# Changing an antibody Fv against a Xanthomonas antitoxin protein

The target was the Xanthomonas antitoxin Xre/MbcA/ParS-like toxin-binding domain-containing protein.

Target sequence (residues named without a prefix): MPSHPVPAPGQDAAILQLAGLLVPSQEATRWFHHDPIHELGGWTAAQLSRMQRQTQVIAFLQAVLRGERD

Starting Fv (heavy chain H: and light chain L:, each numbered sequentially): VH: EVQLVQSGAEVKKPGESLKISCKGSGYNLDNSMYGWVRQMPGKGLEWMGDILLAKSYITYSEKFKVQVTISADKSISTAYLQWSSLKASDTAMYYCARRNVSGLRGRGIRPEYWGQGTLVTVSS VL: DIVMTQTPLSLSVTPGQPASISCRSSQSLLGSGGKSILHWYLQKPGQSPQLLIYKASNRYSGVPDRFSGSGSGTDFTLKISRVEAEDVGVYYCSQQREYPFTFGQGTKVEIK

The predicted pose of the binder on its target:
């Protein structure tokens, strides 16, 4: 992993808030930790967060809200 | 069968308020996104904004954000478009359209439904 | 805002002949899933818009196979292989890749 500051936990909270618009909060949490995101290389949101790619997860969720995912 | 039924045509004067509605036929709309689209007489289509019905999560076009209010009543599966003070330039046909957001694991066909339109005439 | 430009704006077609409508976007419509988020609608006279093609090339349910869409990125085409009387109306391309969602100006298709 490249060395840079770990983003504050608030960005993970933003991811979970957006996911919570789409599914109940318990399901959003399970998705965050366990579900690969095909559009982002098959990583989970938690893995992407550890890679400091939270902005890509946020953008993905915004794309889902726009209806891009079938 | 899914239908979107919009409220009836309106004839208004400048300065009056107006709230028009778009009701989905009776089933669970938890992942339903309702959009409002304006069509001015003889012109094309303009997206105004969306509302995710169950969460009242609203996204506006910046052009329309200060001109209208989008809202919903999920208990009756209804989305609303509202003006506090109509202008003659608000004369247009207003459509609602519903699409489902797939959720986080969704698959399948992209369902999309359109209301019949609500003609709003604002004459000075 | 992504500007959507349609050509031609008007089209007069002999019944049974093909028709082709071009749509260009000011920015790429390619989404994270590798599909272009470009949709085609038809508004028949006096009716609401109806979805014909979604994500550039997918026919919506119930749409006849004489309609086809192609293109990716910024350049898109709707083709009607044999125009029928019921195909008259105004065709719009629309992007939903980013807010605000935008439409092309429309292409009016008439039978001569």
């Amino acid at each position: 992993m490249p060395s840079h500051p770990v983003p504050a936990p608030g960005q993970d909270a933003a991811i979970l808030q957006l996911a919570g618009l789409l599914v109940p909060s318990q399901e959003a949490t399970r998705w965050f930790h366990h579900d690969p995101i095909h559009e982002l290389g098959g990583w989970t949101a938690a893995q992407l967060s550890r890679m400091q790619r939270q902005t890509q997860v946020i953008a993905f969720l915004q794309a889902v809200l726009r209806g891009e995912r079938d | 069968e899914v239908q979107l039924v919009q409220s009836g045509a309106e004839v208004k004067k400048p300065g009056e308020s107006l709230k028009i509605s778009c009701k989905g036929s009776g089933y669970n709309l938890d992942n339903s996104m309702y959009g409002w689209v304006r069509q001015m007489p003889g012109k094309g289509l303009e997206w105004m904004g969306d509302i995710l019905l169950a969460k009242s999560y609203i996204t506006y076009s910046e052009k329309f954000k200060v001109q209208v209010t989008i809202s919903a009543d999920k208990s009756i599966s209804t989305a609303y478009l509202q003006w506090s003070s109509l202008k003659a330039s608000d004369t247009a046909m207003y459509y609602c359209a519903r699409r489902n957001v797939s959720g986080l694991r969704g698959r399948g066909i992209r369902p999309e439904y359109w209301g019949q339109g609500t003609l709003v005439t604002v004459s000075s | 805002d992504i500007v959507m430009t349609q050509t031609p704006l008007s089209l007069s077609v002999t019944p049974g002949q093909p028709a082709s409508i071009s749509c260009r976007s000011s920015q790429s419509l390619l989404g994270s899933g590798g599909k272009s988020i470009l949709h085609w609608y038809l508004q028949k006279p006096g009716q609401s818009p109806q979805l014909l093609i979604y994500k550039a090339s997918n026919r919506y349910s119930g749409v006849p196979d004489r309609f086809s869409g192609s293109g990716s990125g910024t350049d898109f085409t709707l083709k009607i292989s044999r125009v029928e009387a019921e195909d008259v109306g105004v065709y719009y391309c629309s992007q939903q890749r980013e807010y605000p969602f935008t439409f092309g100006q429309g292409t009016k298709v008439e039978i001569k």

All structures were computed, and every outcome came from comparing predicted interfaces rather than from measurement.

## Step 1

Relative to the starting design, the first incumbent, H:R110P with L:G31L was predicted to bind far worse. H:R110 had made no steady contact, and L:G31 had only grazed target E68. The variant could not be placed reliably, so its contacts offered no explanation. Adding proline and removing glycine both restrict a backbone, which may have distorted the loops.

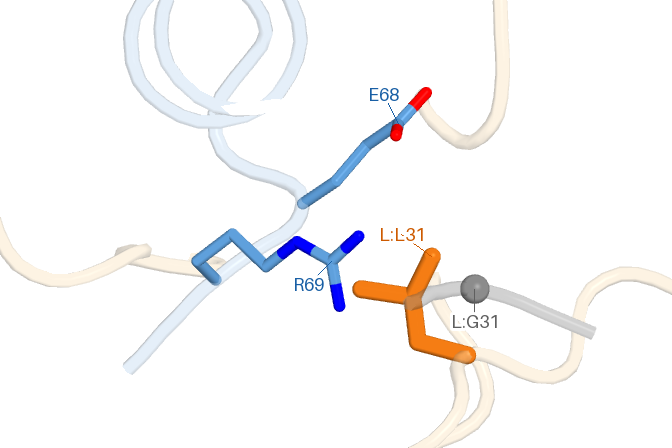
L:G31L is shown with E68 and R69, the old side chain gray, the new one orange and target residues blue. Throughout, dashed lines are the polar contacts of just the one model drawn; only those that persist from model to model count as bonds in the text.

## Step 2

The predicted affinity of the H:S102K, H:R107S variant seemed about equal to that of the incumbent, which stayed. In CDR-H3, packing on R69 and a backbone hydrogen bond with D70 faded to glancing contacts. A new salt bridge from L:K35 to D70 may have compensated.

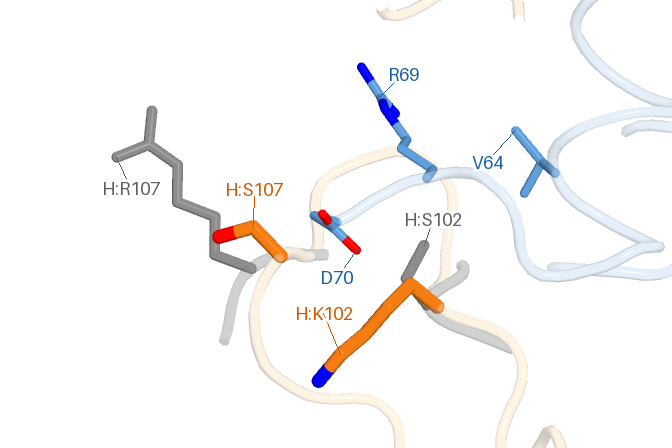
H:S102K and H:R107S are shown with V64, R69 and D70.

## Step 3

H:L52I with H:L104T amounted to a large predicted setback. H:L52 had rested on L21, while H:L104 had nestled among A19, L22, V23 and W31. No dependable binding mode emerged. Threonine is probably too short and polar for that hydrophobic patch, although the two changes were not separated.

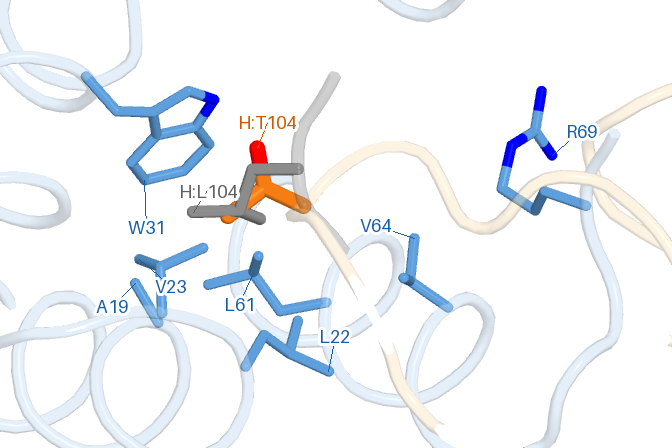
H:L104T is shown with target residues including A19, L22, V23 and W31.

## Step 4

In the H:L52F, H:G103D variant, modelled binding was weaker than in the incumbent. H:L52 had lain against L21, and H:G103 had skimmed V64 and R69, but the variant's placement was uncertain. Either a bulky ring beside L21 or a charged side chain in place of flexible glycine could have spoiled the fit.

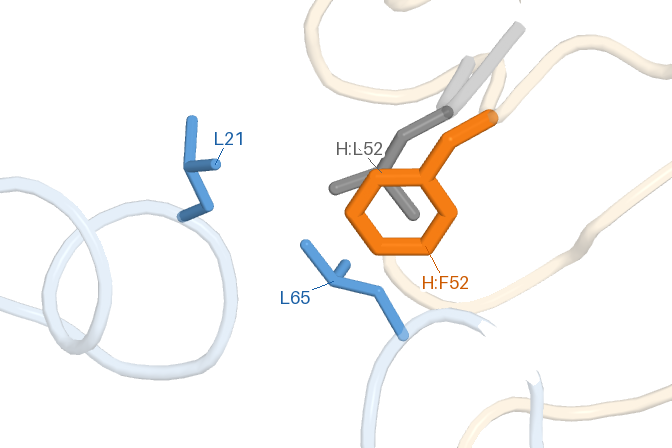
H:L52F is shown with L21 and L65.

## Step 5

With H:I109K and L:Q96H installed, the Fv was predicted to be a superior binder and became the incumbent. Position H:109 had no steady contact before or after. L:Q96 had brushed R66 and E68, and histidine brushed only R66.

Elsewhere, H:R99 gained a hydrogen bond to the L65 backbone and packing against R66, H:R110 settled against D70, and L:K55 lost its salt bridge to D70. The benefit was probably indirect and could not be assigned to either change.

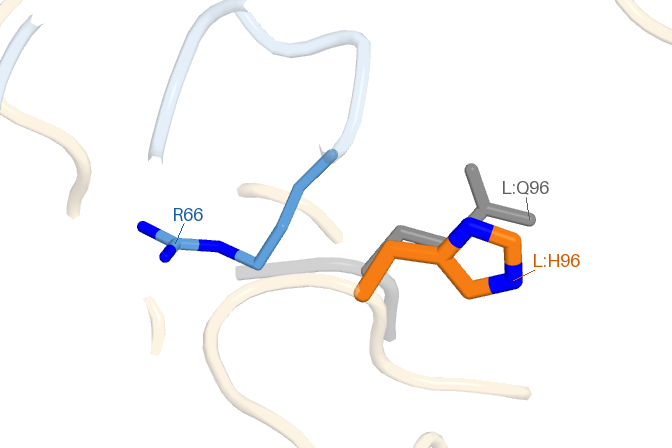
L:Q96H is shown with R66.

## Step 6

Computed binding strength for H:L52F with H:V101I seemed far lower than for the incumbent. Phenylalanine only grazed L21, where leucine had packed, and isoleucine loosened valine's fit against L22, V64 and L65. Hydrogen bonds from H:K55 and H:R99 to the G20 and L65 backbones also vanished. The larger side chains may have held the surfaces apart.

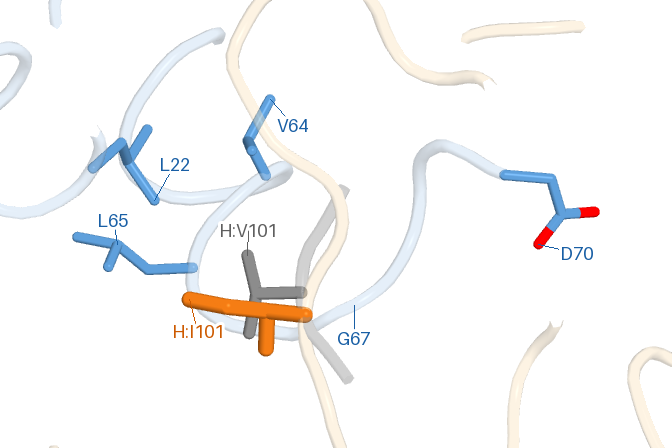
H:V101I is shown with L22, V64, L65, G67 and D70.

## Step 7

Against the incumbent, H:S102F with H:L104Y was expected to bind far worse. Position H:102 lost its backbone hydrogen bond to D70. Of leucine's contacts with A19, L22, V23, W31 and R69, tyrosine kept only V23, and H:R105 lost its salt bridge to E27. The patch seemed to suit a branched aliphatic side chain better than a ring, though either change could have contributed.

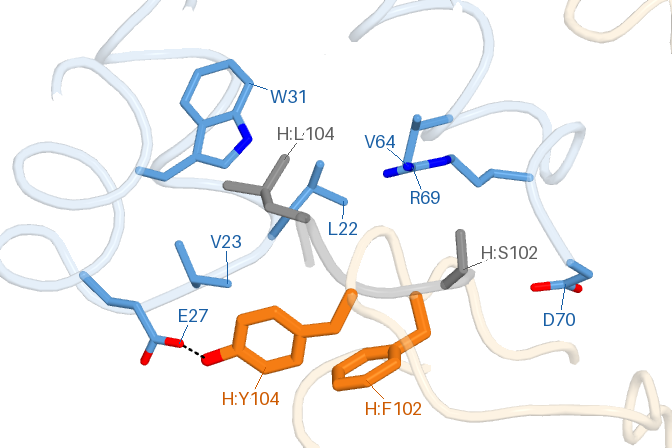
H:L104Y and H:S102F are shown with target residues including V23, W31 and D70.

## Step 8

The L:Y99F variant's modelled affinity appeared lower than the incumbent's. Both rings lay against R66, but H:R99 lost its packing on R66 and H:V101 its packing on V64. Since only a hydroxyl was removed, that group may have helped to position the neighbouring heavy-chain loop.

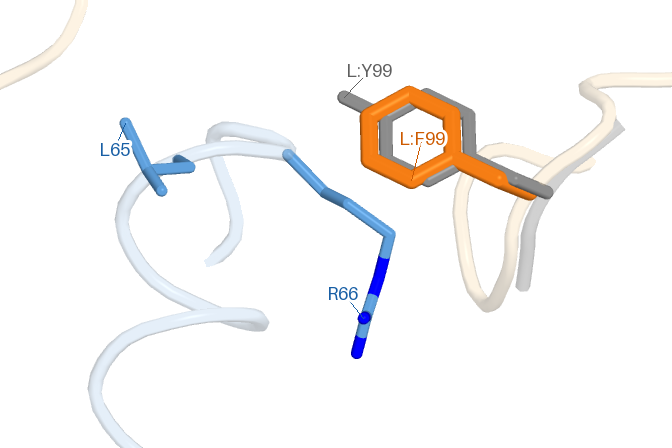
L:Y99F is shown with L65 and R66.

## Step 9

The prediction for H:Y34F with H:S56G was an improvement, and both changes were carried forward. Neither position touched the target steadily before or after, so contacts did not explain the gain. One possibility was a subtle adjustment of CDR-H1 or CDR-H2, where the new glycine sat between the interface residues H:K55 and H:Y57.

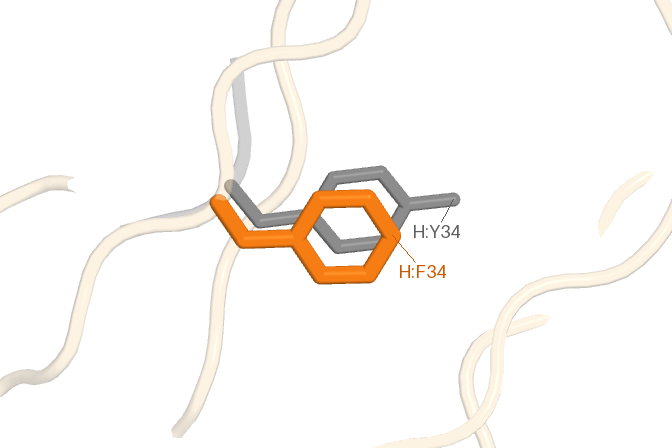
H:Y34F is shown, with no target residue close enough to draw.

## Step 10

In the H:P111T variant, the computed hold on the target was stronger, making it the new incumbent. Neither proline nor threonine made steady contact. Nearby, H:G108 gained a backbone-to-backbone hydrogen bond with R69, while H:R99 lost its hydrogen bond to the R66 backbone and L:K55 its packing on E68. Removing proline's constraint may have let CDR-H3 lie better along the target's tail.

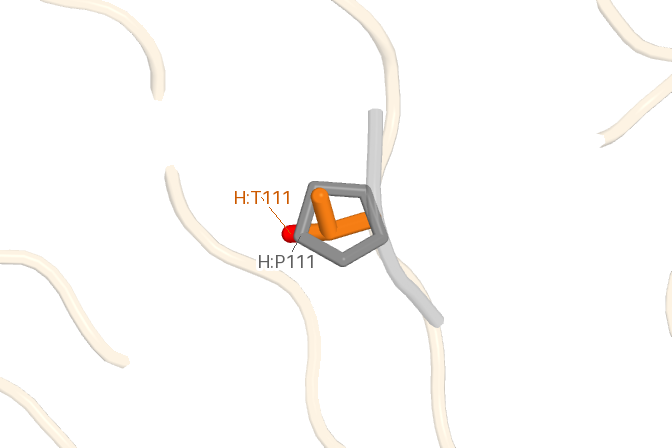
H:P111T is shown, with no target residue within drawing range.

## Step 11

With H:M33Y installed, the Fv was predicted to be a far inferior binder. The CDR-H1 methionine had leaned on L65, whereas the variant found no reliable placement. A rigid, broad tyrosine probably could not fit the space that flexible methionine had occupied.

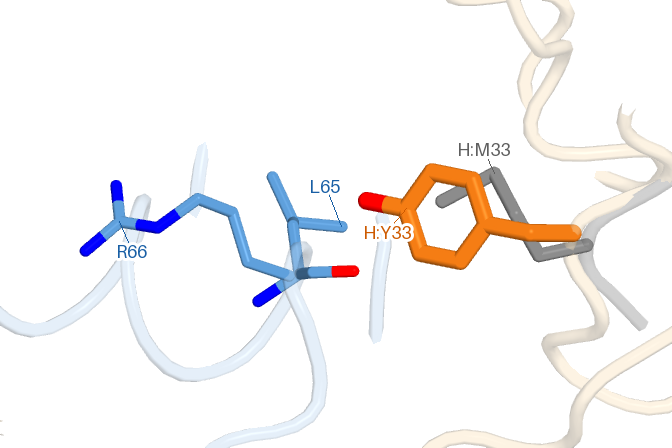
H:M33Y, laid onto the earlier design's pose, is shown with L65 and R66.

## Step 12

Predicted binding strength for H:S102F with H:R107S was lower than for the incumbent. H:S102 had packed against R69 and D70 and hydrogen-bonded to D70, but phenylalanine kept only the backbone bond. Shortening H:R107 removed its salt bridge with E39 and its packing on R69, and the H:G108 bond to R69 disappeared too. A new salt bridge from H:R110 to D70 apparently did not cover these losses.

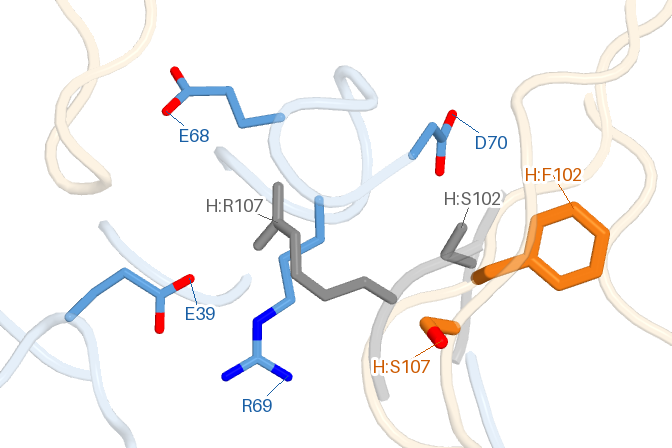
H:S102F and H:R107S are shown with E39, E68, R69 and D70.

## Step 13

Relative to the incumbent, H:L52I with H:R105S was modelled to bind worse. Isoleucine left L21 and merely brushed L65. Serine removed arginine's unfavorable proximity to R30, but also its salt bridge with D35. H:N31, H:M33 and H:R99 lost contacts as well, suggesting a general loosening that either change might have started.

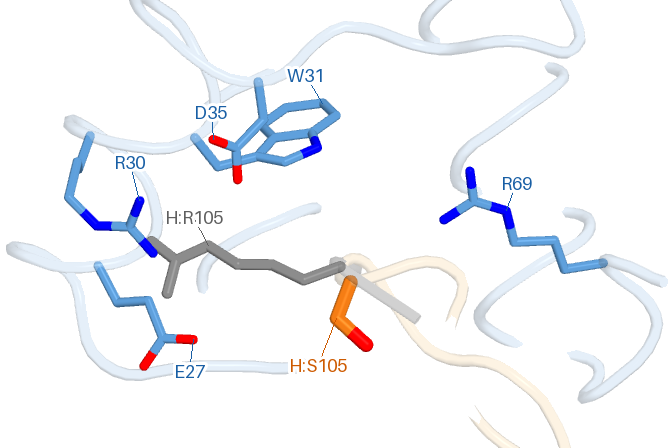
H:R105S is shown with E27, R30, W31, D35 and R69.

## Step 14

The expected affinity of the L:G31R, L:Y54T variant was far below the incumbent's. Where glycine had grazed E68, arginine reached A63 and brought a positive charge close to R66. The framework change removed a faint contact with D70. H:R99 regained its hydrogen bond to the R66 backbone, but repulsion or the missing tyrosine ring may have outweighed it.

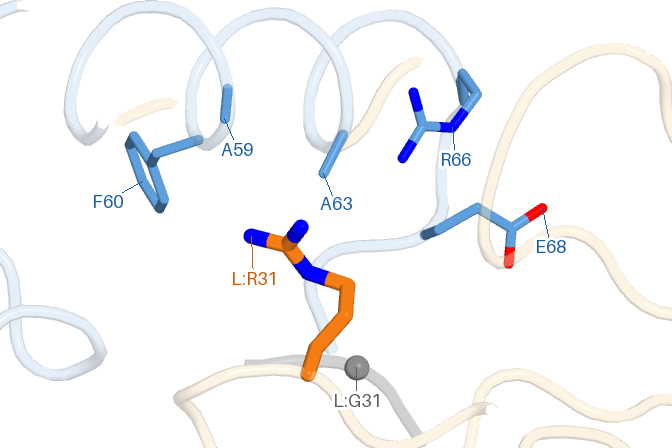
L:G31R is shown with A59, F60, A63, R66 and E68.

## Step 15

L:Y99R came out as a large computed setback. Arginine still lay against R66 and added a hydrogen bond to the L65 backbone. However, H:M33 moved from L65 to R66, H:L52 moved from L21 to L65, and H:N31 lost its bond to L22. A cation replacing the ring beside R66 probably disturbed more than the new bond repaid.

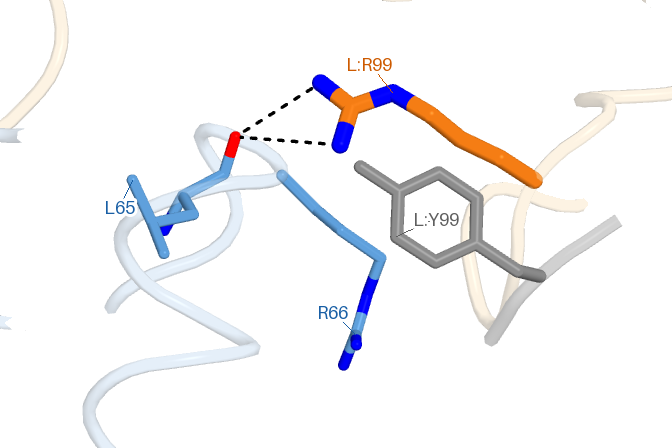
L:Y99R is shown with L65 and R66.

## Step 16

In the H:V101H variant, predicted binding was weaker than in the incumbent. Histidine kept valine's contacts with L22 and V64, while H:N31 lost its hydrogen bond to the L22 backbone. A larger, more polar ring was probably a poorer match for these aliphatic residues, even though it still touched them.

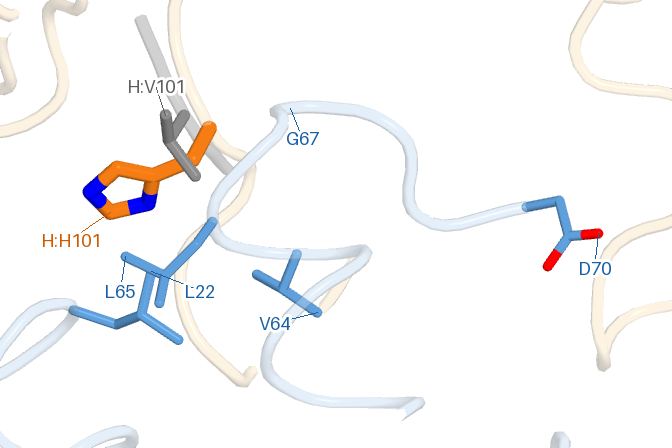
H:V101H is shown with L22, V64, L65, G67 and D70.

## Step 17

With H:N31M and H:R107Y installed, the Fv was modelled as a roughly equivalent binder, and the incumbent stayed. Methionine exchanged a hydrogen bond to the L22 backbone for packing on that residue. Tyrosine replaced the E39 salt bridge with a hydrogen bond and stayed against R69 without a like charge. These trades may have cancelled out.

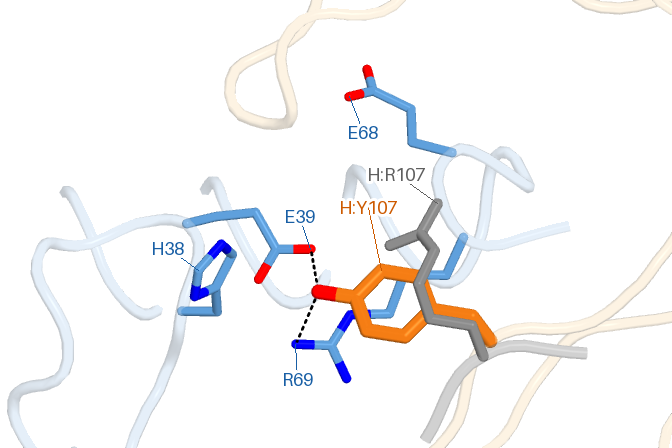
H:R107Y is shown with target H38, E39, E68 and R69.

## Step 18

Computed binding strength for H:S102F with H:R110Y seemed far lower than for the incumbent. Phenylalanine abandoned R69 and D70 and only skimmed L22, while tyrosine lost arginine's contact with D70. The Fv shifted on the target, losing the H:Y57 contact with L65, the H:V101 contact with V64 and the H:R107 salt bridge. Releasing D70 from both positions may have unanchored the loop.

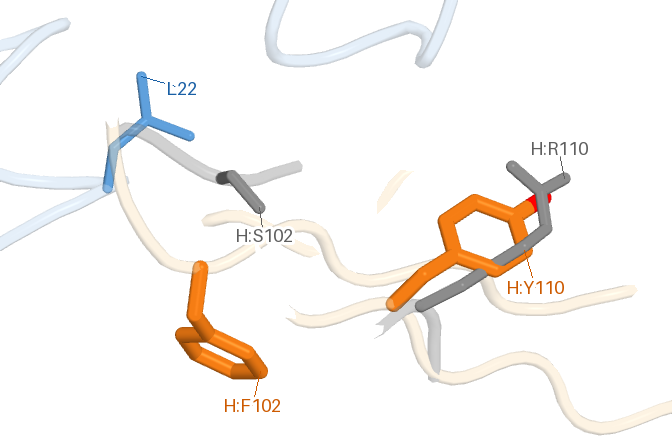
H:S102F and H:R110Y are shown with L22, the old binder laid onto the new pose.

## The resulting design

The best design was the incumbent from step 10, carrying H:Y34F, H:S56G, H:I109K, H:P111T and L:Q96H. It was predicted to bind far better than the start, and its interface was modelled with confidence.

Final sequence: VH: EVQLVQSGAEVKKPGESLKISCKGSGYNLDNSMFGWVRQMPGKGLEWMGDILLAKGYITYSEKFKVQVTISADKSISTAYLQWSSLKASDTAMYYCARRNVSGLRGRGKRTEYWGQGTLVTVSS VL: DIVMTQTPLSLSVTPGQPASISCRSSQSLLGSGGKSILHWYLQKPGQSPQLLIYKASNRYSGVPDRFSGSGSGTDFTLKISRVEAEDVGVYYCSQHREYPFTFGQGTKVEIK

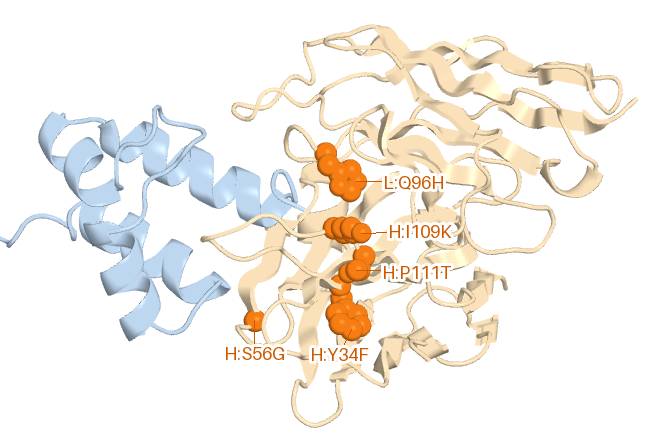
The whole final complex is shown with the target pale blue, the binder pale orange and side chains differing from the start as orange spheres.

## What this target wanted from a binder

On the target's hydrophobic surface, the predictions favored nonaromatic, nonpolar side chains: leucine at H:104 against A19, L22, V23 and W31, valine at H:101 against L22 and V64, methionine at H:33 against L65, and leucine at H:52 against L21. Single changes supported this at H:33 and H:101, whereas H:52 and H:104 were changed only in pairs.

Along the charged tail, they favored tyrosine at L:99 against R66, hydroxyl included. The best model also used a small, hydrogen-bonding serine at H:102 and arginine at H:110 for D70, the H:G108 backbone for R69, and H:R105 for D35. At H:107, either arginine or tyrosine seemed able to engage E39.

The predictions argued against rings at H:33 and H:101 and arginine at L:99. Paired changes also cast doubt on rings at H:52, H:102 and H:104 and on positive charge at L:31. The favored route was to preserve the main contacts and vary nearby loop positions, since every retained change lay at a residue that touched the target faintly or not steadily at all.